The surface that this nanobody covers is a patchwork of loops, short strands and the edge of a helix, where acidic side chains lie among aromatic rings and small nonpolar residues. It belongs to the target, a bacterial SMI1/KNR4 family protein. Every structure and outcome described here came from prediction, and no affinity was measured.

Target sequence: MDILTRYLEAYESVIRGPVDAEVADAILTRHGVSNGSYRSWLLASGGGPIGPDWYDGVEELQQSQEKFKEEKWNVAGFVIGWDGAGNPIVLSNGGKILIEDHNFGGIHELAESFDELLAANIR

Starting nanobody: QVQLQESGGGLVQAGGSLRLSCAASGTIVSINMMGWYRQAPGKEREFVAAITALGGTNYADSVKGRFTISRDNAKNTVYLQMNSLKPEDTAVYYCAVKARVGDGFDLEYYWGQGTQVTVSS

Backbone model:
């Protein structure tokens, strides 16, 4: 059973549910996002929690990019969510999942890849 | 609420080593990040090192290669191994934790009282 299927089974009651590929791809293409693992998760889940953090569905992604740019964070990439203290969680061009923490300072790696982020938070 | 208990500070000669510990206790749902900051007299508090829930580490440039952060999940404890200490490392070292303590997604920051590290030449 692949990682995404295991995630969906574990998080079924808290995720938003599947979304139309045309809607998701319009946003992802606009921002140059080609990460297949992230795309598959977005389509199947529609957004929701992964472990302790909340990740955007298609309804929030565009606004999150605008907020991210306006707040002038140092980390580079596509914002996929925000932690519970308002820090951006970012999918980098290299596929790593990063967070910039305003209080601790600095850019920190949450996972080496989106698949690893999912796998670490299934058990 | 979360309580942080720091230990391991003291006086050491340049080139020496110290190991700081910080134990987190209380009502904790999950610990998102643990780390260390320091503040020398008359200076702003600065980041030293942090470790994420998945074990990813980050260090200030001034301590890379000399300091090592680690955590013991069974004890909710973070450690800072400080080697090759220099007089410029003299500071109060603060433990910091970002954790979820309630039933929502809000994260709270907790800071220790600090432990003095003094490096003499």
């Amino acid at each position: 059973m692949d990682i995404l299927t295991r995630y969906l089974e574990a998080y079924e009651s808290v995720i938003r549910g599947p979304v139309d590929a045309e809607v998701a791809d319009a946003i992802l293409t606009r921002h140059g996002v080609s990460n297949g693992s992230y795309r598959s998760w977005l389509l199947a889940s529609g957004g929701g929690p992964i472990g302790p953090d909340w990740y955007d569905g298609v309804e929030e992604l565009q606004q999150s990019q605008e907020k991210f740019k306006e707040e002038k964070w140092n980390v580079a990439g596509f914002v996929i969510g925000w932690d519970g203290a308002g820090n951006p969680i970012v999918l980098s061009n290299g596929g790593k999942i990063l967070i910039e923490d305003h209080n601790f300072g600095g850019i920190h790696e949450l996972a080496e890849s989106f698949d690893e982020l999912l796998a670490a938070n299934i058990r | 609420q979360v309580q942080l208990q720091e230990s391991g500070g003291g006086l050491v000669q340049a080139g020496g080593s110290l190991r700081l510990s910080c134990a987190a206790s209380g009502t904790i749902v999950s610990i998102n990040m643990m780390g260390w900051y320091r503040q020398a007299p008359g200076k702003e508090r600065e980041f030293v090192a942090a470790i994420t829930a998945l074990g990813g580490t980050n260090y200030a440039d001034s301590v890379k290669g000399r300091f090592t952060i680690s955590r013991d999940n069974a004890k909710n404890t973070v450690y800072l191994q400080m080697n090759s200490l220099k007089p410029e490392d003299t500071a109060v070292y603060y433990c910091a934790v970002k954790a979820r303590v309630g039933d929502g997604f809000d994260l709270e920051y907790y800071w220790g009282q600090g432990t003095q590290v003094t490096v003499s030449s």

Residues are numbered sequentially along each chain, not by an antibody scheme. In the starting model, binder Met33, Tyr37, Ala96 and Tyr109 gathered around target Phe104. From CDR3, Lys98 formed salt bridges with target Asp83 and Asp101, Phe105 lay against target Pro49, Pro52 and Trp54, and Leu107 met target Asp83 and Gly84. From CDR2, Leu54 reached target Ala120 and Asn58 rested on target His108. Each variant was built from the running best, initially this design, and compared with it.

The first variant changed leucine 54 to histidine and methionine 34 to leucine, and it was expected to be a much weaker binder. Leu54 had offered a nonpolar surface to target Ala120, while Met34 in CDR1 only grazed target Phe104. The variant could not be placed reliably on the target. A polar ring may have suited the helix poorly, but neither mutation was tested alone.

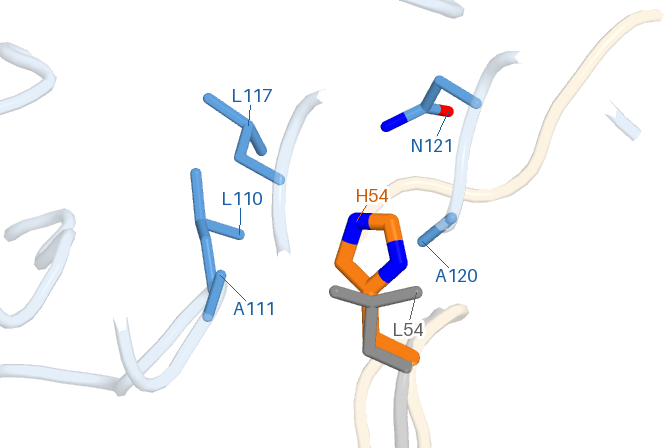
Leucine 54 to histidine, overlaid on the earlier pose near target Ala111, Ala120 and Asn121, with the old side chain gray, the new one orange and target residues blue. Each close-up shows one of several predicted models, with close polar atoms joined by dashes; the discussion ignores those that don't recur across predictions.

Alanine 96 to methionine, in CDR3, gave a variant expected to be a far weaker binder. The alanine's methyl group had sat against target Phe104, and with methionine no dependable binding arrangement emerged. The longer side chain probably took up room that the target's ring needed.

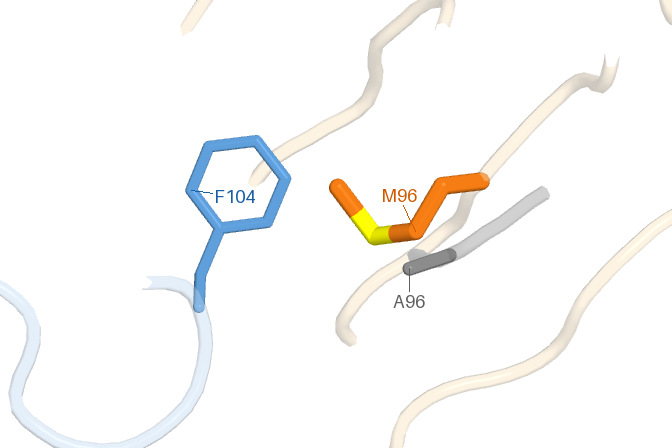
Alanine 96 to methionine beside target Phe104.

With serine 30 to alanine and glycine 56 to tyrosine, the design was expected to be a stronger binder. Position 30 in CDR1 only brushed target Pro52, before and after. In CDR2, Gly56 had scarcely reached target Glu109, whereas Tyr56 spread over target Glu109, Leu110, Ala111 and Glu116 and hydrogen bonded to Glu116. Binder Phe47 also gained contact with target Phe104 and Gly105, and binder Leu54 with target Glu116. The tyrosine looked the likelier contributor, though this pair could not establish that. Both mutations were carried forward.

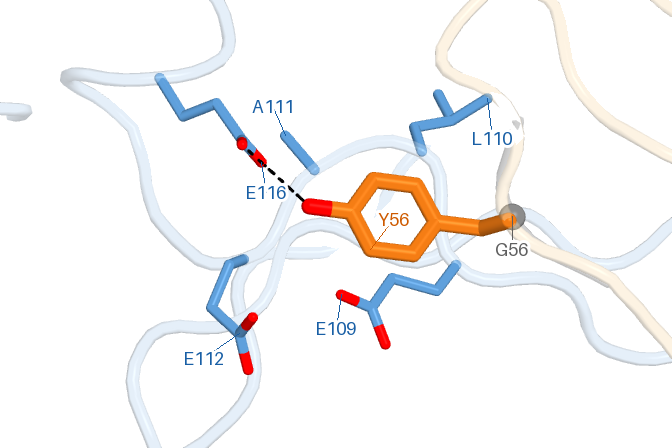
Glycine 56 to tyrosine, with target Glu109, Leu110, Ala111 and Glu116.

Tyrosine 56 to asparagine came together with leucine 107 to tyrosine, and the result was expected to be a much weaker binder. Asn56 hydrogen bonded to the backbone of target Glu109 and Leu110 but no longer covered Ala111 or Glu116. Tyr107 kept the leucine's contacts and added a hydrogen bond to target Asp53. Meanwhile, binder Asn32 lost its bond to that aspartate, and binder Thr52 its bond to the target backbone. New polar contacts may have been poor compensation for the ring at position 56.

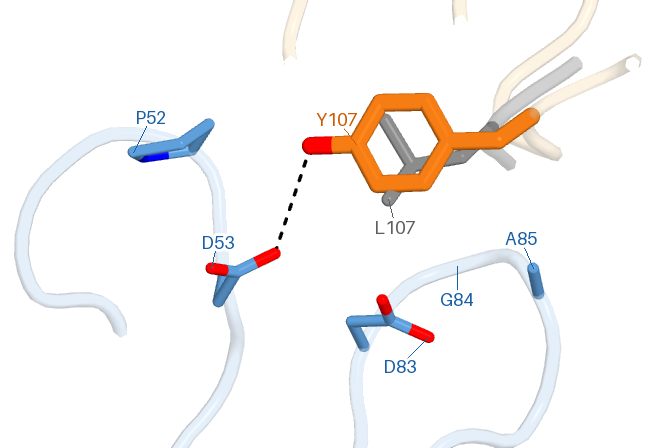
Leucine 107 to tyrosine near target Asp53, Asp83, Gly84 and Ala85.

The single mutation tyrosine 56 to aspartate was expected to make a weaker binder. Of the tyrosine's target partners, Asp56 retained only Glu109, and nearby binder Leu54 lost contact with target Ala111. A short, negatively charged side chain plausibly covered too little surface while bringing like charge toward the target's glutamates.

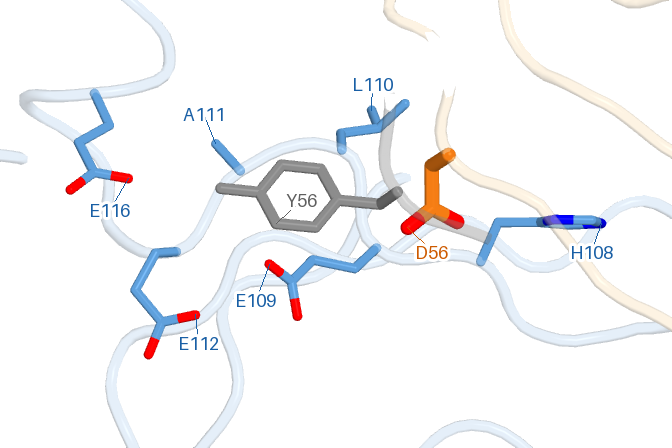
Tyrosine 56 to aspartate among target Glu109, Glu112 and Glu116.

A variant combining threonine 52 to glycine with tyrosine 109 to phenylalanine was expected to be a far weaker binder. Thr52 in CDR2 had hydrogen bonded to the backbone of target Glu109, and Tyr109 in CDR3 to target Asn87 and Asp101. Each mutation removed a hydroxyl group, and the model no longer settled on a convincing complex. Either loss could have been responsible, as could the added flexibility of glycine.

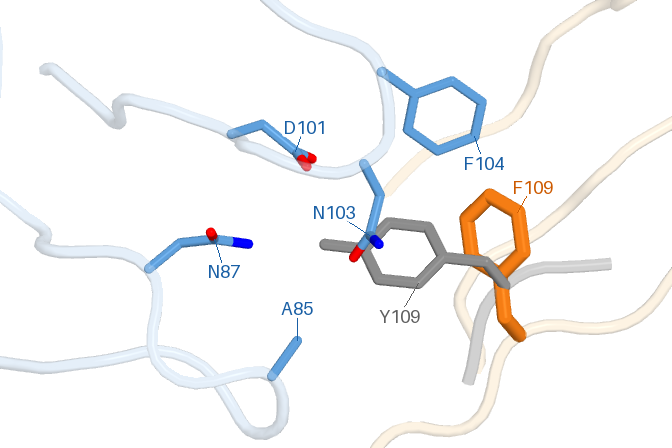
Tyrosine 109 to phenylalanine, with target Asn87, Asp101 and Phe104.

Arginine 100 to tyrosine, paired with leucine 107 to tyrosine, was expected to give an about equally strong binder. Arg100 in CDR3 had only skimmed target Pro52, and Tyr100 found no lasting partner. Tyr107 again hydrogen bonded to target Asp53, while binder Asn32 lost its own bond there and binder Phe47 slipped off target Phe104. Gains and losses may have cancelled, and the running best was unchanged.

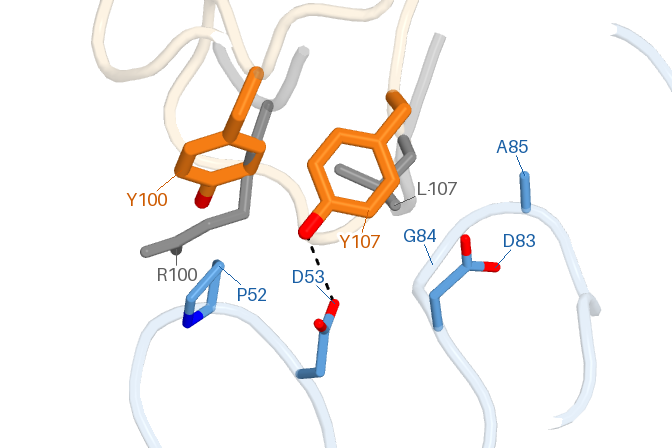
Leucine 107 to tyrosine and arginine 100 to tyrosine near target Pro52, Asp53 and Asp83.

Next came asparagine 58 to aspartate with tyrosine 109 to lysine, expected to yield a much weaker binder. Asn58 had touched target His108 and hydrogen bonded to the backbone of Ile107, while Tyr109 had nestled among target Ala85, Asp101, Asn103 and Phe104. The variant had no trustworthy placement. Lysine might seem a natural partner for target Asp101, but a flexible chain probably could not replace the ring. The aspartate's share remained unknown.

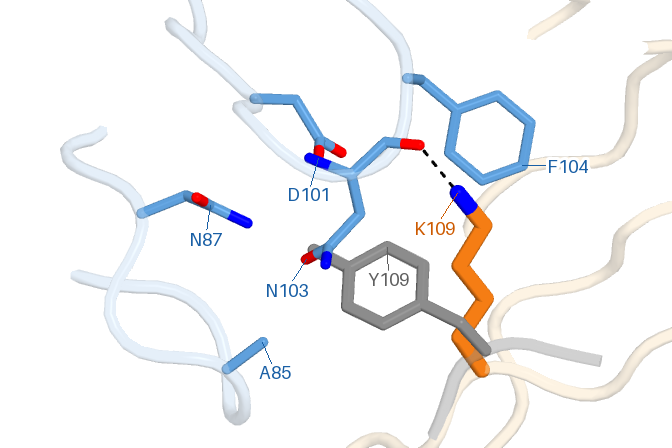
Tyrosine 109 to lysine beside target Ala85, Asp101 and Phe104.

Changing alanine 96 to methionine and lysine 98 to methionine was expected to produce a far weaker binder. The mutation at position 98 removed the positive charge that had paired with target Asp83 and Asp101, and no reliable complex was found. Because Met96 had already been enough to cause such a result, this variant could not reveal what the salt bridges were worth.

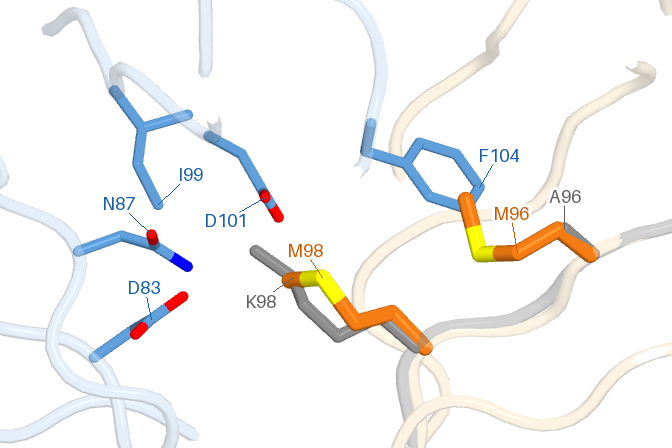
Lysine 98 to methionine and alanine 96 to methionine, overlaid on the earlier pose near target Asp83, Asp101 and Phe104.

The variant with leucine 54 to isoleucine and asparagine 58 to aspartate was expected to be a much weaker binder. In the running best, Leu54 lay against target Ala111, Glu116 and Ala120, but the variant's position on the target was uncertain. Isoleucine branches closer to the backbone than leucine, and aspartate replaces asparagine's hydrogen bond donor with a negative charge. Either seemingly conservative change might have disturbed the fit of CDR2.

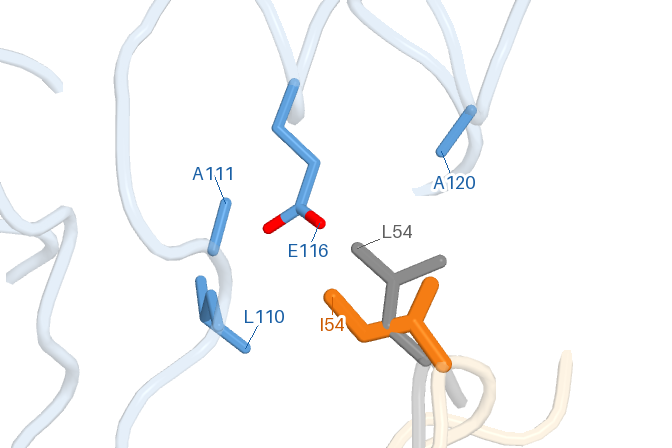
Leucine 54 to isoleucine, overlaid on the earlier pose near target Ala111, Glu116 and Ala120.

Asparagine 32 to tryptophan and threonine 52 to histidine together were expected to make a far weaker binder. Asn32 in CDR1 had touched target Pro52 and hydrogen bonded to Asp53, and Thr52 had bonded to the backbone of target Glu109. With rings replacing these small polar side chains, no convincing arrangement remained, possibly because of crowding at one or both sites.

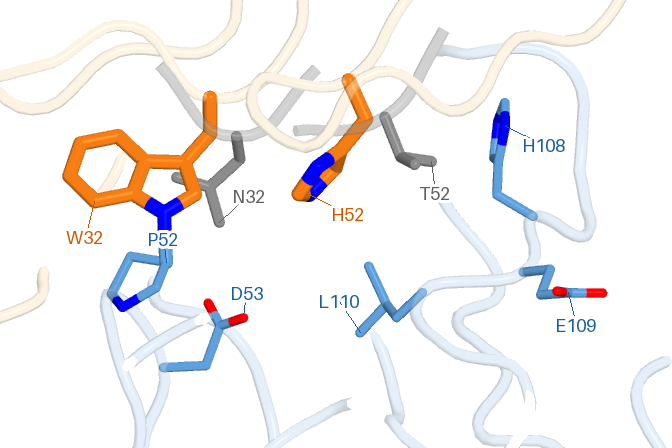
Asparagine 32 to tryptophan and threonine 52 to histidine, with target Pro52, Asp53 and Glu109.

Leucine 107 to tyrosine was then made alone, and this variant was expected to be a stronger binder. Tyr107 stayed against target Asp83 and Gly84 and hydrogen bonded to Asp53, which a leucine side chain cannot do. That apparently outweighed the losses, including the backbone bond to target Gly84 and the bond from binder Asn32 to target Asp53. The result suggested that the accompanying mutations had held back the earlier Tyr107 variants. This became the running best.

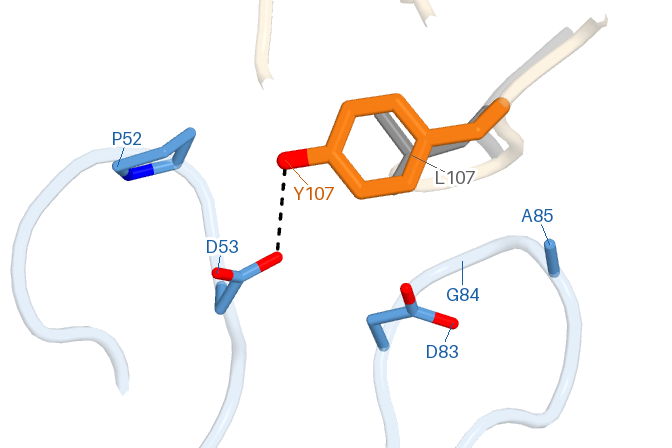
Leucine 107 to tyrosine among target Asp53, Asp83 and Gly84.

After mutation of tyrosine 109 to valine, the nanobody was expected to be a much weaker binder. Val109 still touched target Phe104, but it lost the packing against target Ala85, Asp101 and Asn103 and the hydrogen bonds to Asn87 and Asp101. Binder Tyr107 also came away from target Gly84. Nonpolar character alone seemed insufficient where tyrosine had supplied both reach and a polar tip.

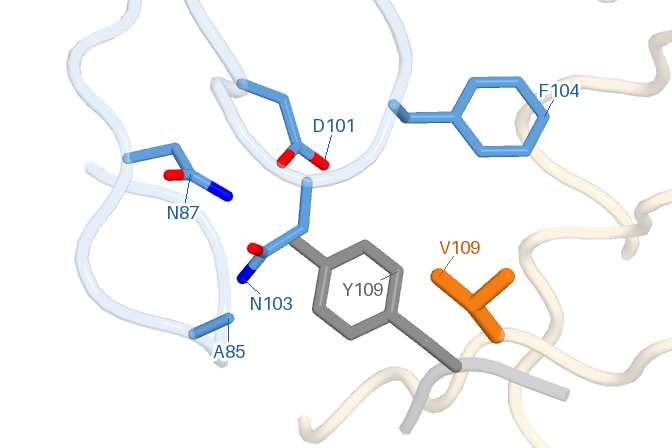
Tyrosine 109 to valine near target Asn87, Asp101 and Phe104.

Returning tyrosine 56 to glycine was expected to leave a far weaker binder. The packing along target Glu109, Leu110, Ala111 and Glu116 shrank to a glancing touch on Glu109, and the hydrogen bond to Glu116 disappeared. Since binder Ala30 stayed in place, this reversal isolated the tyrosine and supported its role in the earlier gain.

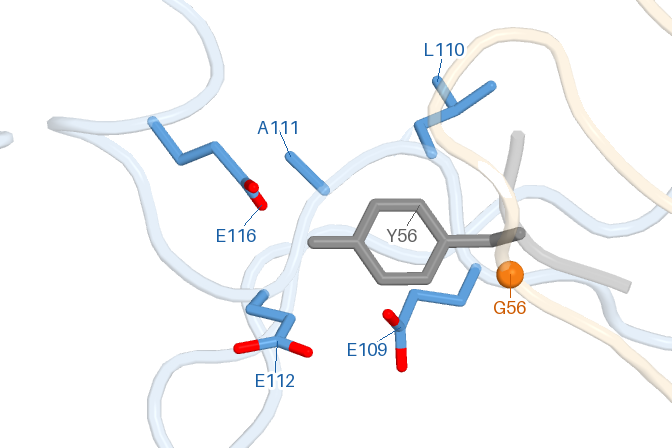
Tyrosine 56 to glycine beside target Glu109, Ala111 and Glu116.

A variant combining alanine 96 to threonine with tyrosine 107 to threonine was expected to be a stronger binder. Thr96 remained against target Phe104, apparently small enough to fit where methionine had not. Thr107 kept contact with target Gly84 but gave up Asp83 and the hydrogen bond to Asp53. Elsewhere, binder Phe47 regained target Phe104, and binder Asn32 settled against target Pro52. The contacts at the mutated positions did not explain the gain, and neither threonine could be credited separately. Both entered the running best.

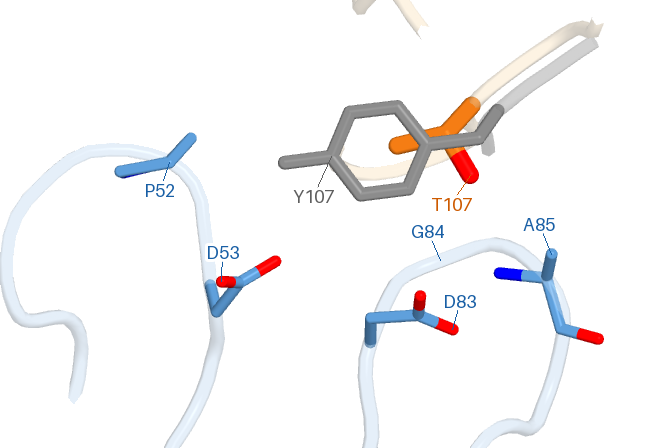
Tyrosine 107 to threonine, with target Asp53, Asp83 and Gly84.

Glycine 35 to proline with leucine 54 to arginine was expected to give a much weaker binder. Gly35 in CDR1 had lain at the fringe of target Phe104, and Leu54 against target Ala111, Glu116 and Ala120. The variant could not be positioned with confidence. Proline may have strained the nanobody's backbone, or arginine may have suited the target's alanines poorly despite the nearby glutamate.

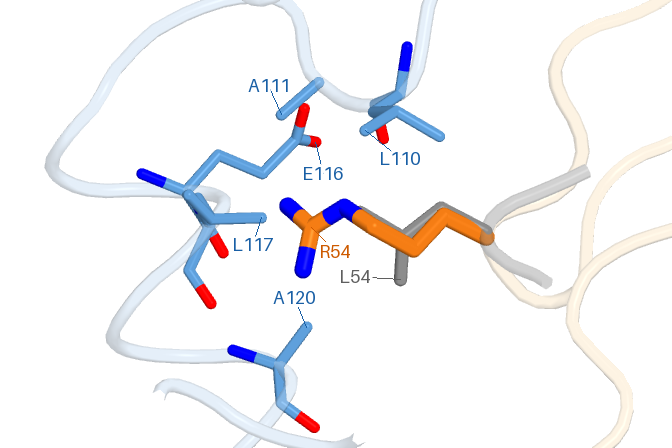
Leucine 54 to arginine, overlaid on the earlier pose near target Ala111, Glu116 and Ala120.

With asparagine 58 to valine as its only mutation, the next variant was expected to be a far weaker binder. Val58 preserved contact with target His108 but lost the hydrogen bond to the backbone of Ile107. Packing also lapsed between binder Tyr37 and target Phe104, and between binder Tyr56 and target Glu116, although new contacts appeared at target His102 and Asn103. The amide may have helped align the wider interface.

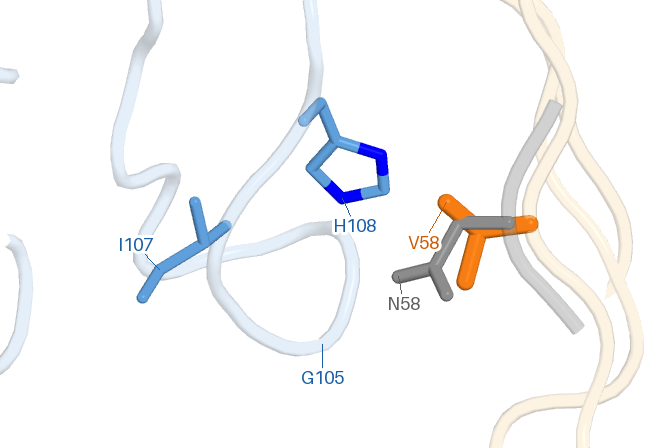
Asparagine 58 to valine beside target Gly105, Ile107 and His108.

Mutating leucine 54 to glutamine was expected to produce a much weaker binder. Gln54 exchanged the packing on target Ala111, Glu116 and Ala120 for a hydrogen bond to target Asn121. Binder Thr52 lost its bond to the backbone of target Glu109, and binder Tyr56 lost its hold on target Glu116. Leucine's nonpolar fit thus seemed to support its CDR2 neighbours as well.

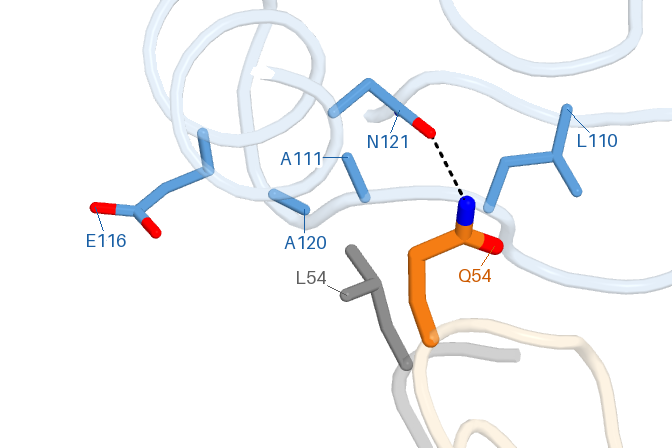
Leucine 54 to glutamine near target Glu116, Ala120 and Asn121.

The overall best design differed from the start by serine 30 to alanine, glycine 56 to tyrosine, alanine 96 to threonine and leucine 107 to threonine. It was expected to be a much stronger binder than the starting nanobody, and its interface was modelled with confidence.

Final nanobody: QVQLQESGGGLVQAGGSLRLSCAASGTIVAINMMGWYRQAPGKEREFVAAITALGYTNYADSVKGRFTISRDNAKNTVYLQMNSLKPEDTAVYYCTVKARVGDGFDTEYYWGQGTQVTVSS

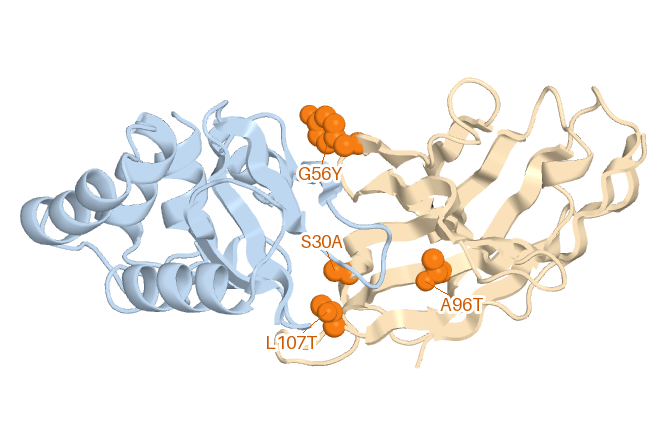
The whole final complex, with the target pale blue, the binder pale orange and side chains that differ from the start as orange spheres.

The predictions favored a binder that surrounded target Phe104 without crowding it, using Met33, Tyr37, Phe47, Ala50, Lys98, Tyr109 and a small residue, alanine or threonine, at position 96. They favored tyrosine at binder position 109, with a ring for packing and a hydroxyl for target Asn87 and Asp101. The best design also kept Lys98 paired with target Asp83 and Asp101, and Phe105 on the patch around target Pro52 and Trp54, although neither was tested alone. Binder position 107 was more permissive, with tyrosine preferred to leucine and threonine doing well alongside Thr96.

In CDR2, the predictions favored tyrosine at position 56 to span the target's strand and helix, leucine at 54 against target Ala111 and Ala120, and asparagine at 58 to bond to the target backbone. Binder Thr52 made a similar bond but was changed only in combinations. The substitutions to avoid, by these predictions, were a long side chain at binder position 96, small replacements for Tyr56 or Tyr109, a polar residue at 54 and loss of the amide at 58.